Interviewer: The target is a helix-turn-helix protein from Paraliobacillus ryukyuensis.

Target sequence: MKLDLANIPHLLKHTRKRKKLTQEHMAEIMHLPQSTISKIENGLMELGSKSFFKWMRKTDSQDILVALSLNIDPTVATDLISNLANSGLLGIILGGLL

Starting minibinder: DDEDDVEFYYSVLKRLLIIVERSEDIEVLKNALNFIKSLEKEFKKDSKNHPKKEVKKTLKALKKIKKKIKKKLKEEENQ

Predicted structure:
Amino acid sequence: MKLDLANIPHLLKHTRKRKKLTQEHMAEIMHLPQSTISKIENGLMELGSKSFFKWMRKTDSQDILVALSLNIDPTVATDLISNLANSGLLGIILGGLL
Amino acid sequence: DDEDDVEFYYSVLKRLLIIVERSEDIEVLKNALNFIKSLEKEFKKDSKNHPKKEVKKTLKALKKIKKKIKKKLKEEENQ
Repeated sequence: MKLDLANIPHLLKHTRKRKKLTQEHMAEIMHLPQSTISKIENGLMELGSKSFFKWMRKTDSQDILVALSLNIDPTVATDLISNLANSGLLGIILGGLL
Repeated sequence: DDEDDVEFYYSVLKRLLIIVERSEDIEVLKNALNFIKSLEKEFKKDSKNHPKKEVKKTLKALKKIKKKIKKKLKEEENQ
């Protein structure tokens, strides 16, 4: 999947929908009015950086957050992470640094 | 926010480290350096409600990974 970085509202909607959350449930999670969630997802209002972090956390979108922050294709980022986790090299890399 | 922030930061750091270890792209490494600086700044804002021991440990992990990114960026710029 090749995500357009200029289409952040569509990306946010995608992350909510894949978690099967309604806009009302997302509003409760974010402590925002439902109308605000709708405006954000339609590009009529911007989500601040701290709220963006929370959105990514609550939708389990850490891969997407990292991919966007590094300006790389989320599919490429996900494939890299999955290959290392499956190969057993992840423990060696993390043990050496953490 | 809440206690979940520490676990989230470690989850993000693990993913960042994997990509940095595999990347030879200077622009990706520059973006990673900027991102980890932003993570550190956001974590310091969030950390006031966390136990001091967890805050110290998380900041140490952030600084270690930041040093790793700087080192790798230098190495790739010299090739």

Designer: The structures and the effects of every mutation are computed predictions, not measurements.

Interviewer: How do Asp2→Glu and Phe35→His alter the way the binder recognises the target?

Designer: Predicted recognition worsens sharply, and the binder finds no reliable placement. Its Asp2 has no lasting contact, but Phe35, in the second helix, lies against the target's Leu65, Val66, Ser69 and Leu70. Polar histidine probably suits that oily patch poorly, though the two mutations aren't separated. The starting design remains the reference.

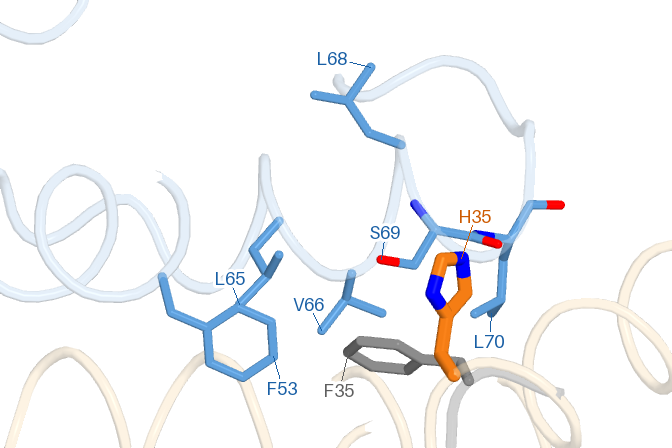
Phe35→His, overlaid on the earlier pose near target Leu65, Val66, Ser69 and Leu70, with the old side chain gray, the new one orange and target residues blue. Here and below, any dashes link polar atoms that lie close in one sampled model; the description keeps to bonds found in a majority of the models.

Interviewer: Tell me if Phe8→Gln compromises binding.

Designer: Yes, predicted binding is compromised. In the binder's first helix, Phe8 rests on the target's Phe53, Arg57, Gln62 and Leu65. Glutamine only grazes that area, and the salt bridge from binder Asp5 to target Arg57 disappears. The ring's broad nonpolar face seems to matter, so it stays.

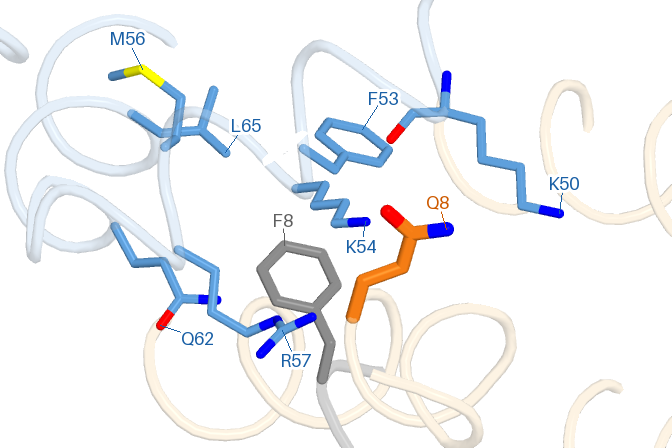
Phe8→Gln beside target Phe53, Arg57, Gln62 and Leu65.

Interviewer: Do Asp46→Ser and Lys64→Arg strengthen the binder's hold?

Designer: No, modelled binding stays roughly where it was. Serine loses Asp46's faint contact with target Lys50. In the binder's third helix, arginine keeps the positive charge and moves a backbone hydrogen bond from target Leu97 to Gly96, apparently an even trade. Neither is kept.

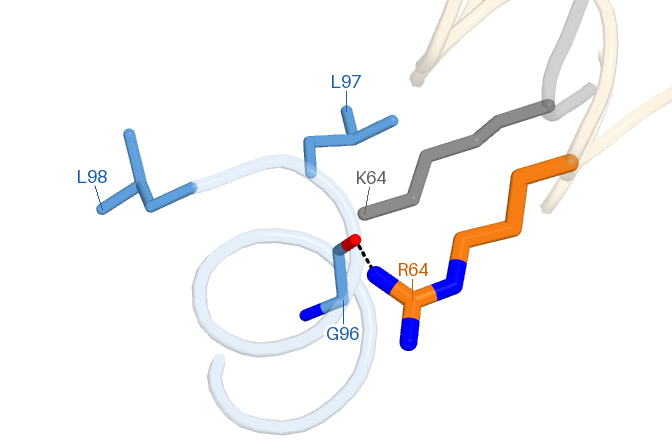
Lys64→Arg near target Gly96, Leu97 and Leu98.

Interviewer: What do Asp2→Pro and Arg22→Thr do to recognition?

Designer: Predicted recognition improves, and this pair enters the reference. The contacts don't explain why: Pro2 makes no lasting contact, Thr22 only brushes the target Leu80 that arginine leaned on, and binder Lys64 loses its hydrogen bond. Proline can suit the start of a helix, but neither mutation can be credited alone.

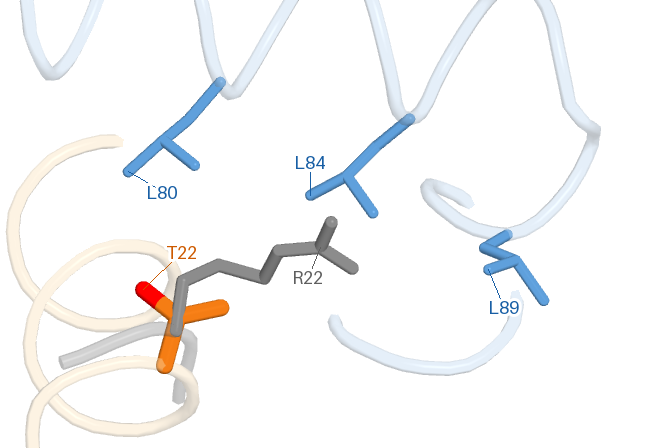
Arg22→Thr near target Leu80, Leu84 and Leu89.

Interviewer: Tell me if Asp5→Lys with Leu16→Ile compromises binding.

Designer: No, binding is predicted to be intact. Lysine replaces the salt bridge to target Arg57 with a like charge, but the binder's Asp4 now pairs with target Arg57 and Lys58, which may compensate. Ile16 stays hydrophobic, touching target Val66 instead of Leu70. The reference is unchanged.

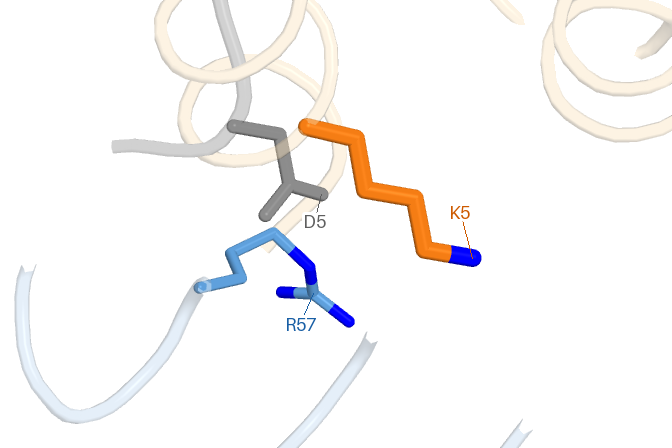
Asp5→Lys beside target Arg57.

Interviewer: Do Leu17→Thr and Ala32→Ser tighten the hold?

Designer: No, computed binding is about level, so neither is adopted. Binder Leu17 covers the target's Ile93, Leu94 and Leu97, while the shorter threonine reaches only Leu94. Ser32 loosens alanine's contact with target Leu70. Both spots seem to tolerate a small polar residue.

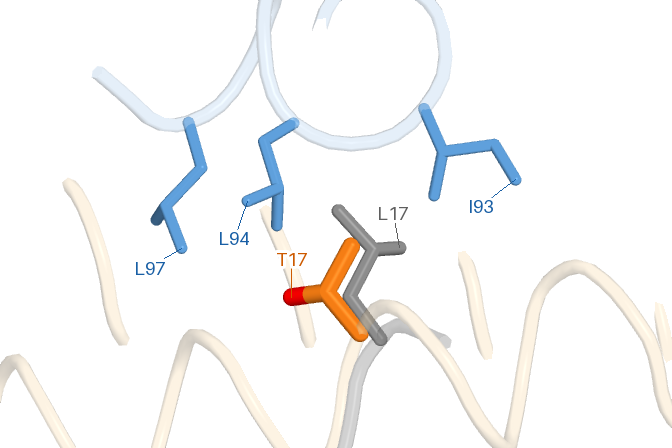
Leu17→Thr near target Ile93, Leu94 and Leu97.

Interviewer: How does Leu16→Gln affect recognition?

Designer: It becomes far worse in the prediction, so leucine stays. Binder Leu16 sits against target Leu70. Glutamine touches target Val66 and Leu70 and hydrogen-bonds to Ser69, but the binder shifts, losing its Ser11 hydrogen bond to target Gln62 and its Lys14 contact with target Leu94. Since isoleucine is tolerated, this position probably needs a nonpolar side chain.

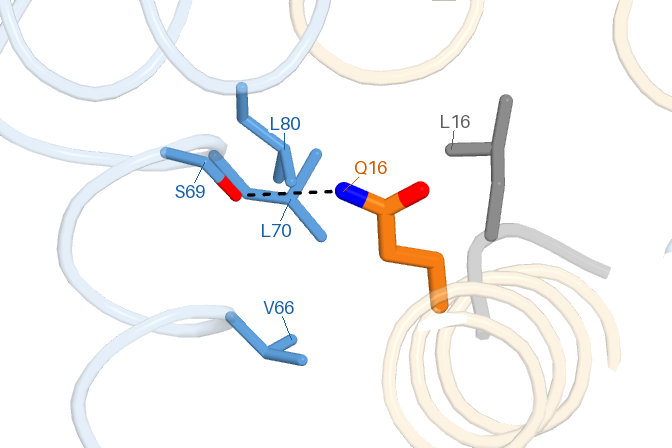
Leu16→Gln near target Val66, Ser69 and Leu70, with the old binder overlaid on the new pose.

Interviewer: Does Asn31→Lys compromise binding?

Designer: No, predicted binding holds level. Asn31, in the binder's second helix, hydrogen-bonds to the backbone of target Leu70. Lysine gives that up but lies along Leu70 and Asn71, so the bond looks dispensable. The reference keeps asparagine.

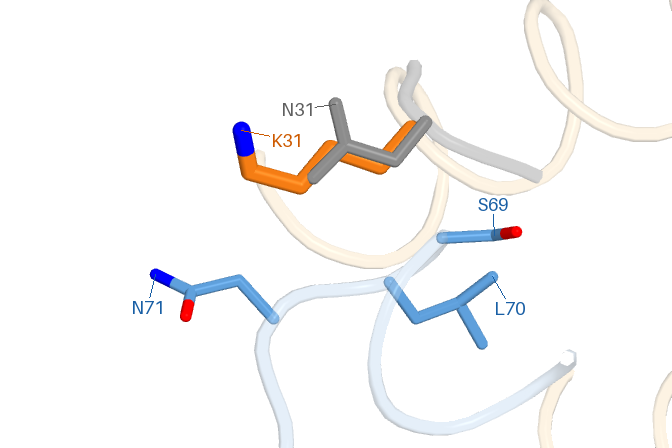
Asn31→Lys beside target Ser69, Leu70 and Asn71.

Interviewer: Do Arg15→Tyr and Asn31→His strengthen the hold?

Designer: No, modelled binding hardly moves, and both are set aside. Tyr15 keeps arginine's contacts with the target's Gln62, Asp63 and Ile81 and adds Val66 and Ala77. His31 preserves the backbone hydrogen bond to target Leu70. Touching more of the target brings no evident gain here.

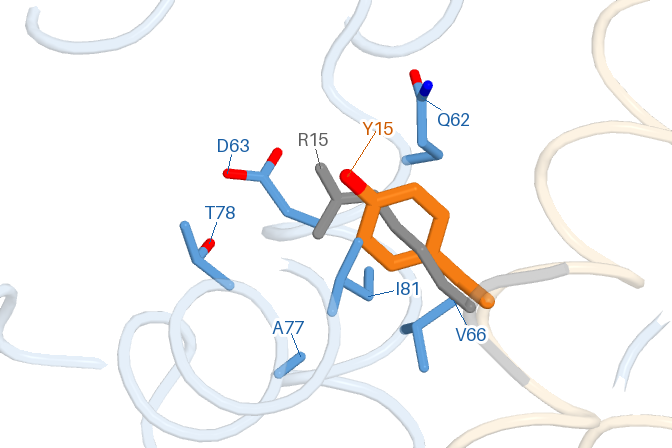
Arg15→Tyr among target Gln62, Asp63, Val66, Ala77 and Ile81.

Interviewer: How does Val12→Leu alter recognition?

Designer: Predicted recognition worsens, so valine stays. Binder Val12 touches target Gln62, and leucine extends to Phe53 and Leu65 as well. Meanwhile binder Phe35 loses target Leu65, and binder Ile19 loses target Ala77. The larger side chain may crowd its neighbours out of position.

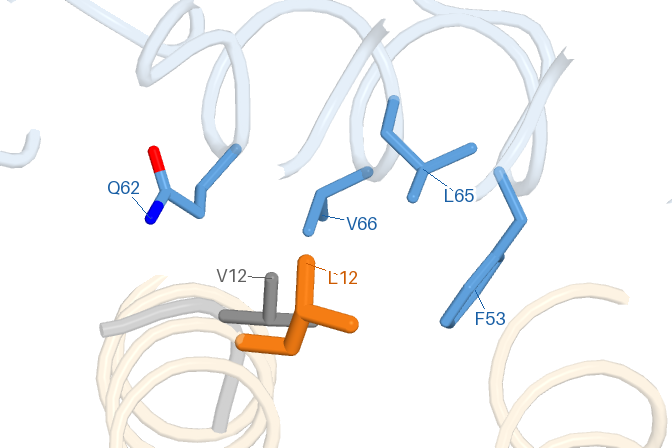
Val12→Leu near target Phe53, Gln62 and Leu65.

Interviewer: Tell me if Tyr9→Lys and Leu39→Tyr compromise binding.

Designer: Yes, severely: the prediction yields no dependable arrangement of the complex. Both original binder residues touch target Phe53. A charge beside that ring could be costly, as could extra bulk at position 39, but the blame can't be divided. Both are dropped.

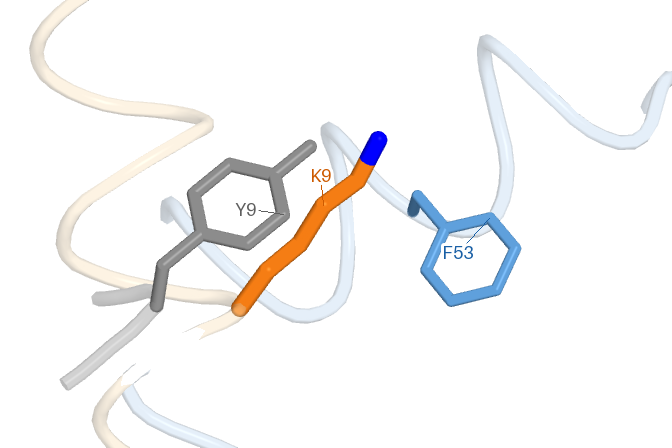
Tyr9→Lys near target Phe53.

Interviewer: Does Phe8→Ser with Asn31→Lys strengthen the hold?

Designer: No, predicted binding gets weaker, and the reference stands. Serine still touches target Phe53 and Arg57 but loses the ring's contacts with Met56, Gln62 and Leu65. Lys31 again gives up its position's hydrogen bond, which is harmless alone, so the missing ring is the likelier cause.

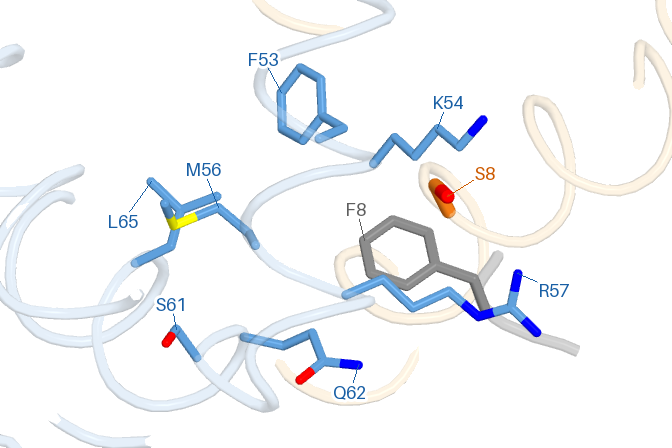
Phe8→Ser near target Phe53, Met56, Arg57, Gln62 and Leu65.

Interviewer: How do Leu17→Tyr and Phe35→Lys change recognition?

Designer: Computed recognition is much worse, and neither is kept. Tyr17 trades target Leu94 for Gly96. Lys35 retains only target Ser69, leaving Leu65, Val66 and Leu70. Putting a charge at that hydrophobic patch is my main suspect, although it isn't tested alone.

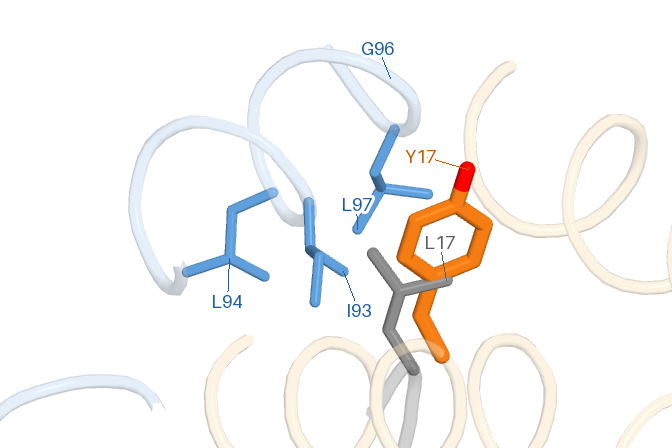
Leu17→Tyr near target Ile93, Leu94, Gly96 and Leu97.

Interviewer: Tell me if Asp46→Ile compromises binding.

Designer: It doesn't; it strengthens predicted binding and joins the reference. Asp46, in the binder's second helix, only skims target Phe53, and isoleucine has no stable contact. Elsewhere, binder Arg15 gains target Val66, while binder Leu17 and Ile65 gain target Leu98. The effect looks indirect, perhaps because isoleucine suits a helix better than aspartate does.

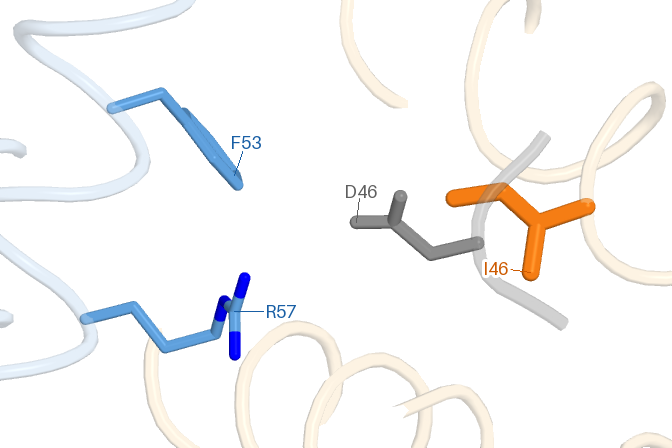
Asp46→Ile with target Phe53 and Arg57.

Interviewer: On this reference, does Phe8→Gln strengthen the hold?

Designer: No, modelled binding gets weaker, so phenylalanine stays. Glutamine touches target Phe53 and forms backbone-involving hydrogen bonds with Lys54 and Gln62, but loses Met56, Arg57 and Leu65. Those bonds apparently can't replace the ring's packing.

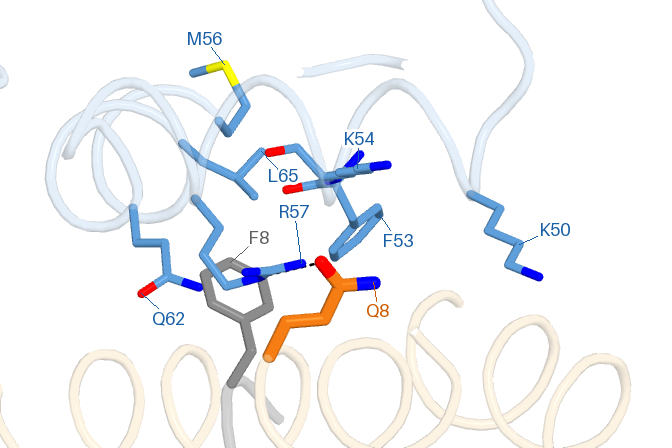
Phe8→Gln among target Phe53, Lys54, Arg57 and Gln62.

Interviewer: How does Asn31→Tyr alter recognition?

Designer: Predicted recognition is essentially unchanged, as is the reference. Like lysine, tyrosine gives up the hydrogen bond and rests on target Leu70 and Asn71. This position appears to accept quite different side chains.

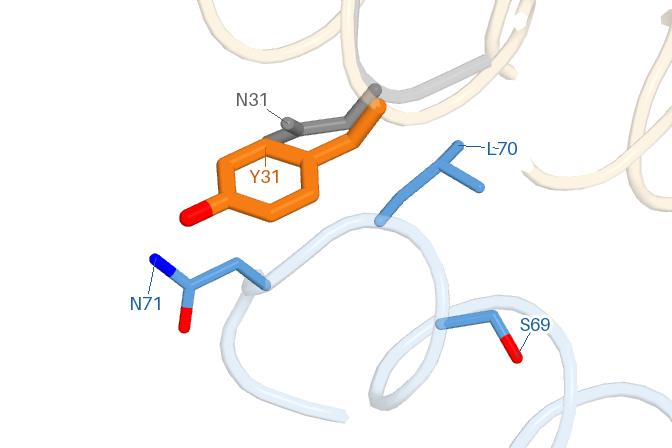
Asn31→Tyr beside target Ser69, Leu70 and Asn71.

Interviewer: Do Leu17→Phe and Lys68→Ser compromise binding?

Designer: No, computed binding is intact, though neither is carried forward. Phe17 keeps target Leu97 and exchanges Leu94 and Leu98 for Ile93 and Gly96. Ser68 loses only a glancing contact with target Leu97. A ring evidently fits at 17, which adds to the suspicion on Lys35 earlier.

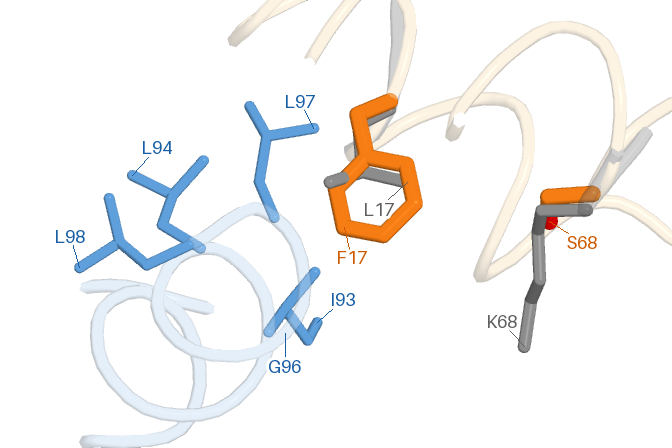
Leu17→Phe and Lys68→Ser near target Ile93, Leu94, Gly96, Leu97 and Leu98.

Interviewer: Does Tyr10→Pro strengthen the hold?

Designer: No, predicted binding weakens, so tyrosine stays. Either residue merely brushes target Leu98, though binder Leu17 loses its contact there. Proline lacks the backbone hydrogen that a helix needs, so it probably distorts the binder's first helix.

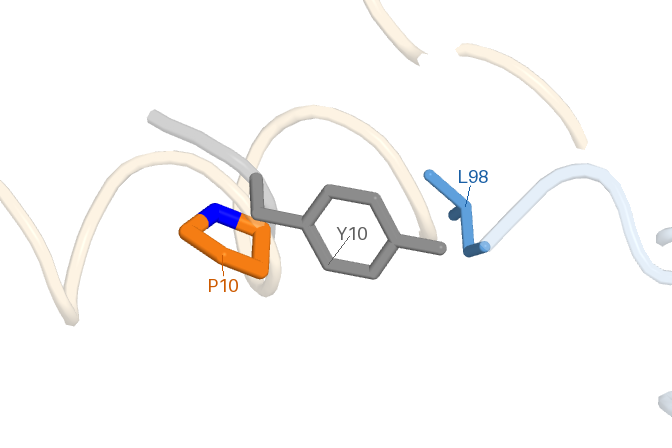
Tyr10→Pro near target Leu98.

Interviewer: How do Phe8→Leu and Asn31→Gln alter recognition?

Designer: Predicted recognition collapses, with no trustworthy placement for the binder, and both are dropped. Position 31 tolerates other replacements, so I suspect leucine can't reproduce Phe8's fit against target Phe53, Met56, Arg57, Gln62 and Leu65. Still, glutamine and serine at 8 do less harm, so Gln31 may contribute.

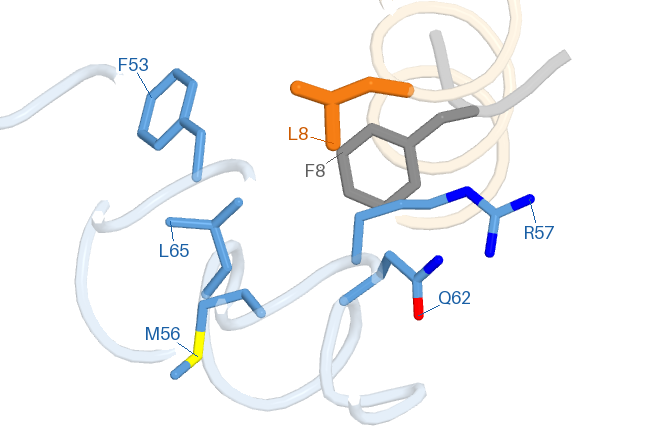
Phe8→Leu near target Phe53, Met56, Arg57, Gln62 and Leu65.

Interviewer: Which design comes out best?

Designer: The one carrying Asp2→Pro, Arg22→Thr and Asp46→Ile, which is predicted to bind far better than the start.

Its sequence: DPEDDVEFYYSVLKRLLIIVETSEDIEVLKNALNFIKSLEKEFKKISKNHPKKEVKKTLKALKKIKKKIKKKLKEEENQ

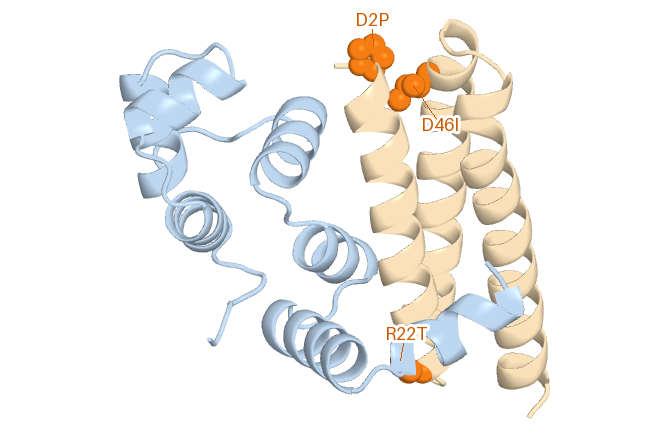
The whole final complex, with the target pale blue, the binder pale orange and side chains that differ from the start as orange spheres.

Interviewer: What does this target want from a binder?

Designer: The predictions favor a largely hydrophobic face built from the first two helices. They favor phenylalanine at binder position 8 against target Phe53 and Leu65, compact valine at 12, and leucine or isoleucine at 16 by target Val66 and Leu70. Phe35 probably matters on that same patch, though it is only changed alongside other residues. Binder Ile18 and Ile19 also meet nonpolar target residues, but are untested.

Binder positions 15, 17 and 31 are more forgiving, and the gains come from residues with little direct contact. The predictions argue against polar side chains at 8, 16 and probably 35, extra bulk at 12, changing Tyr9 and Leu39 together to lysine and tyrosine, and proline in the middle of the first helix.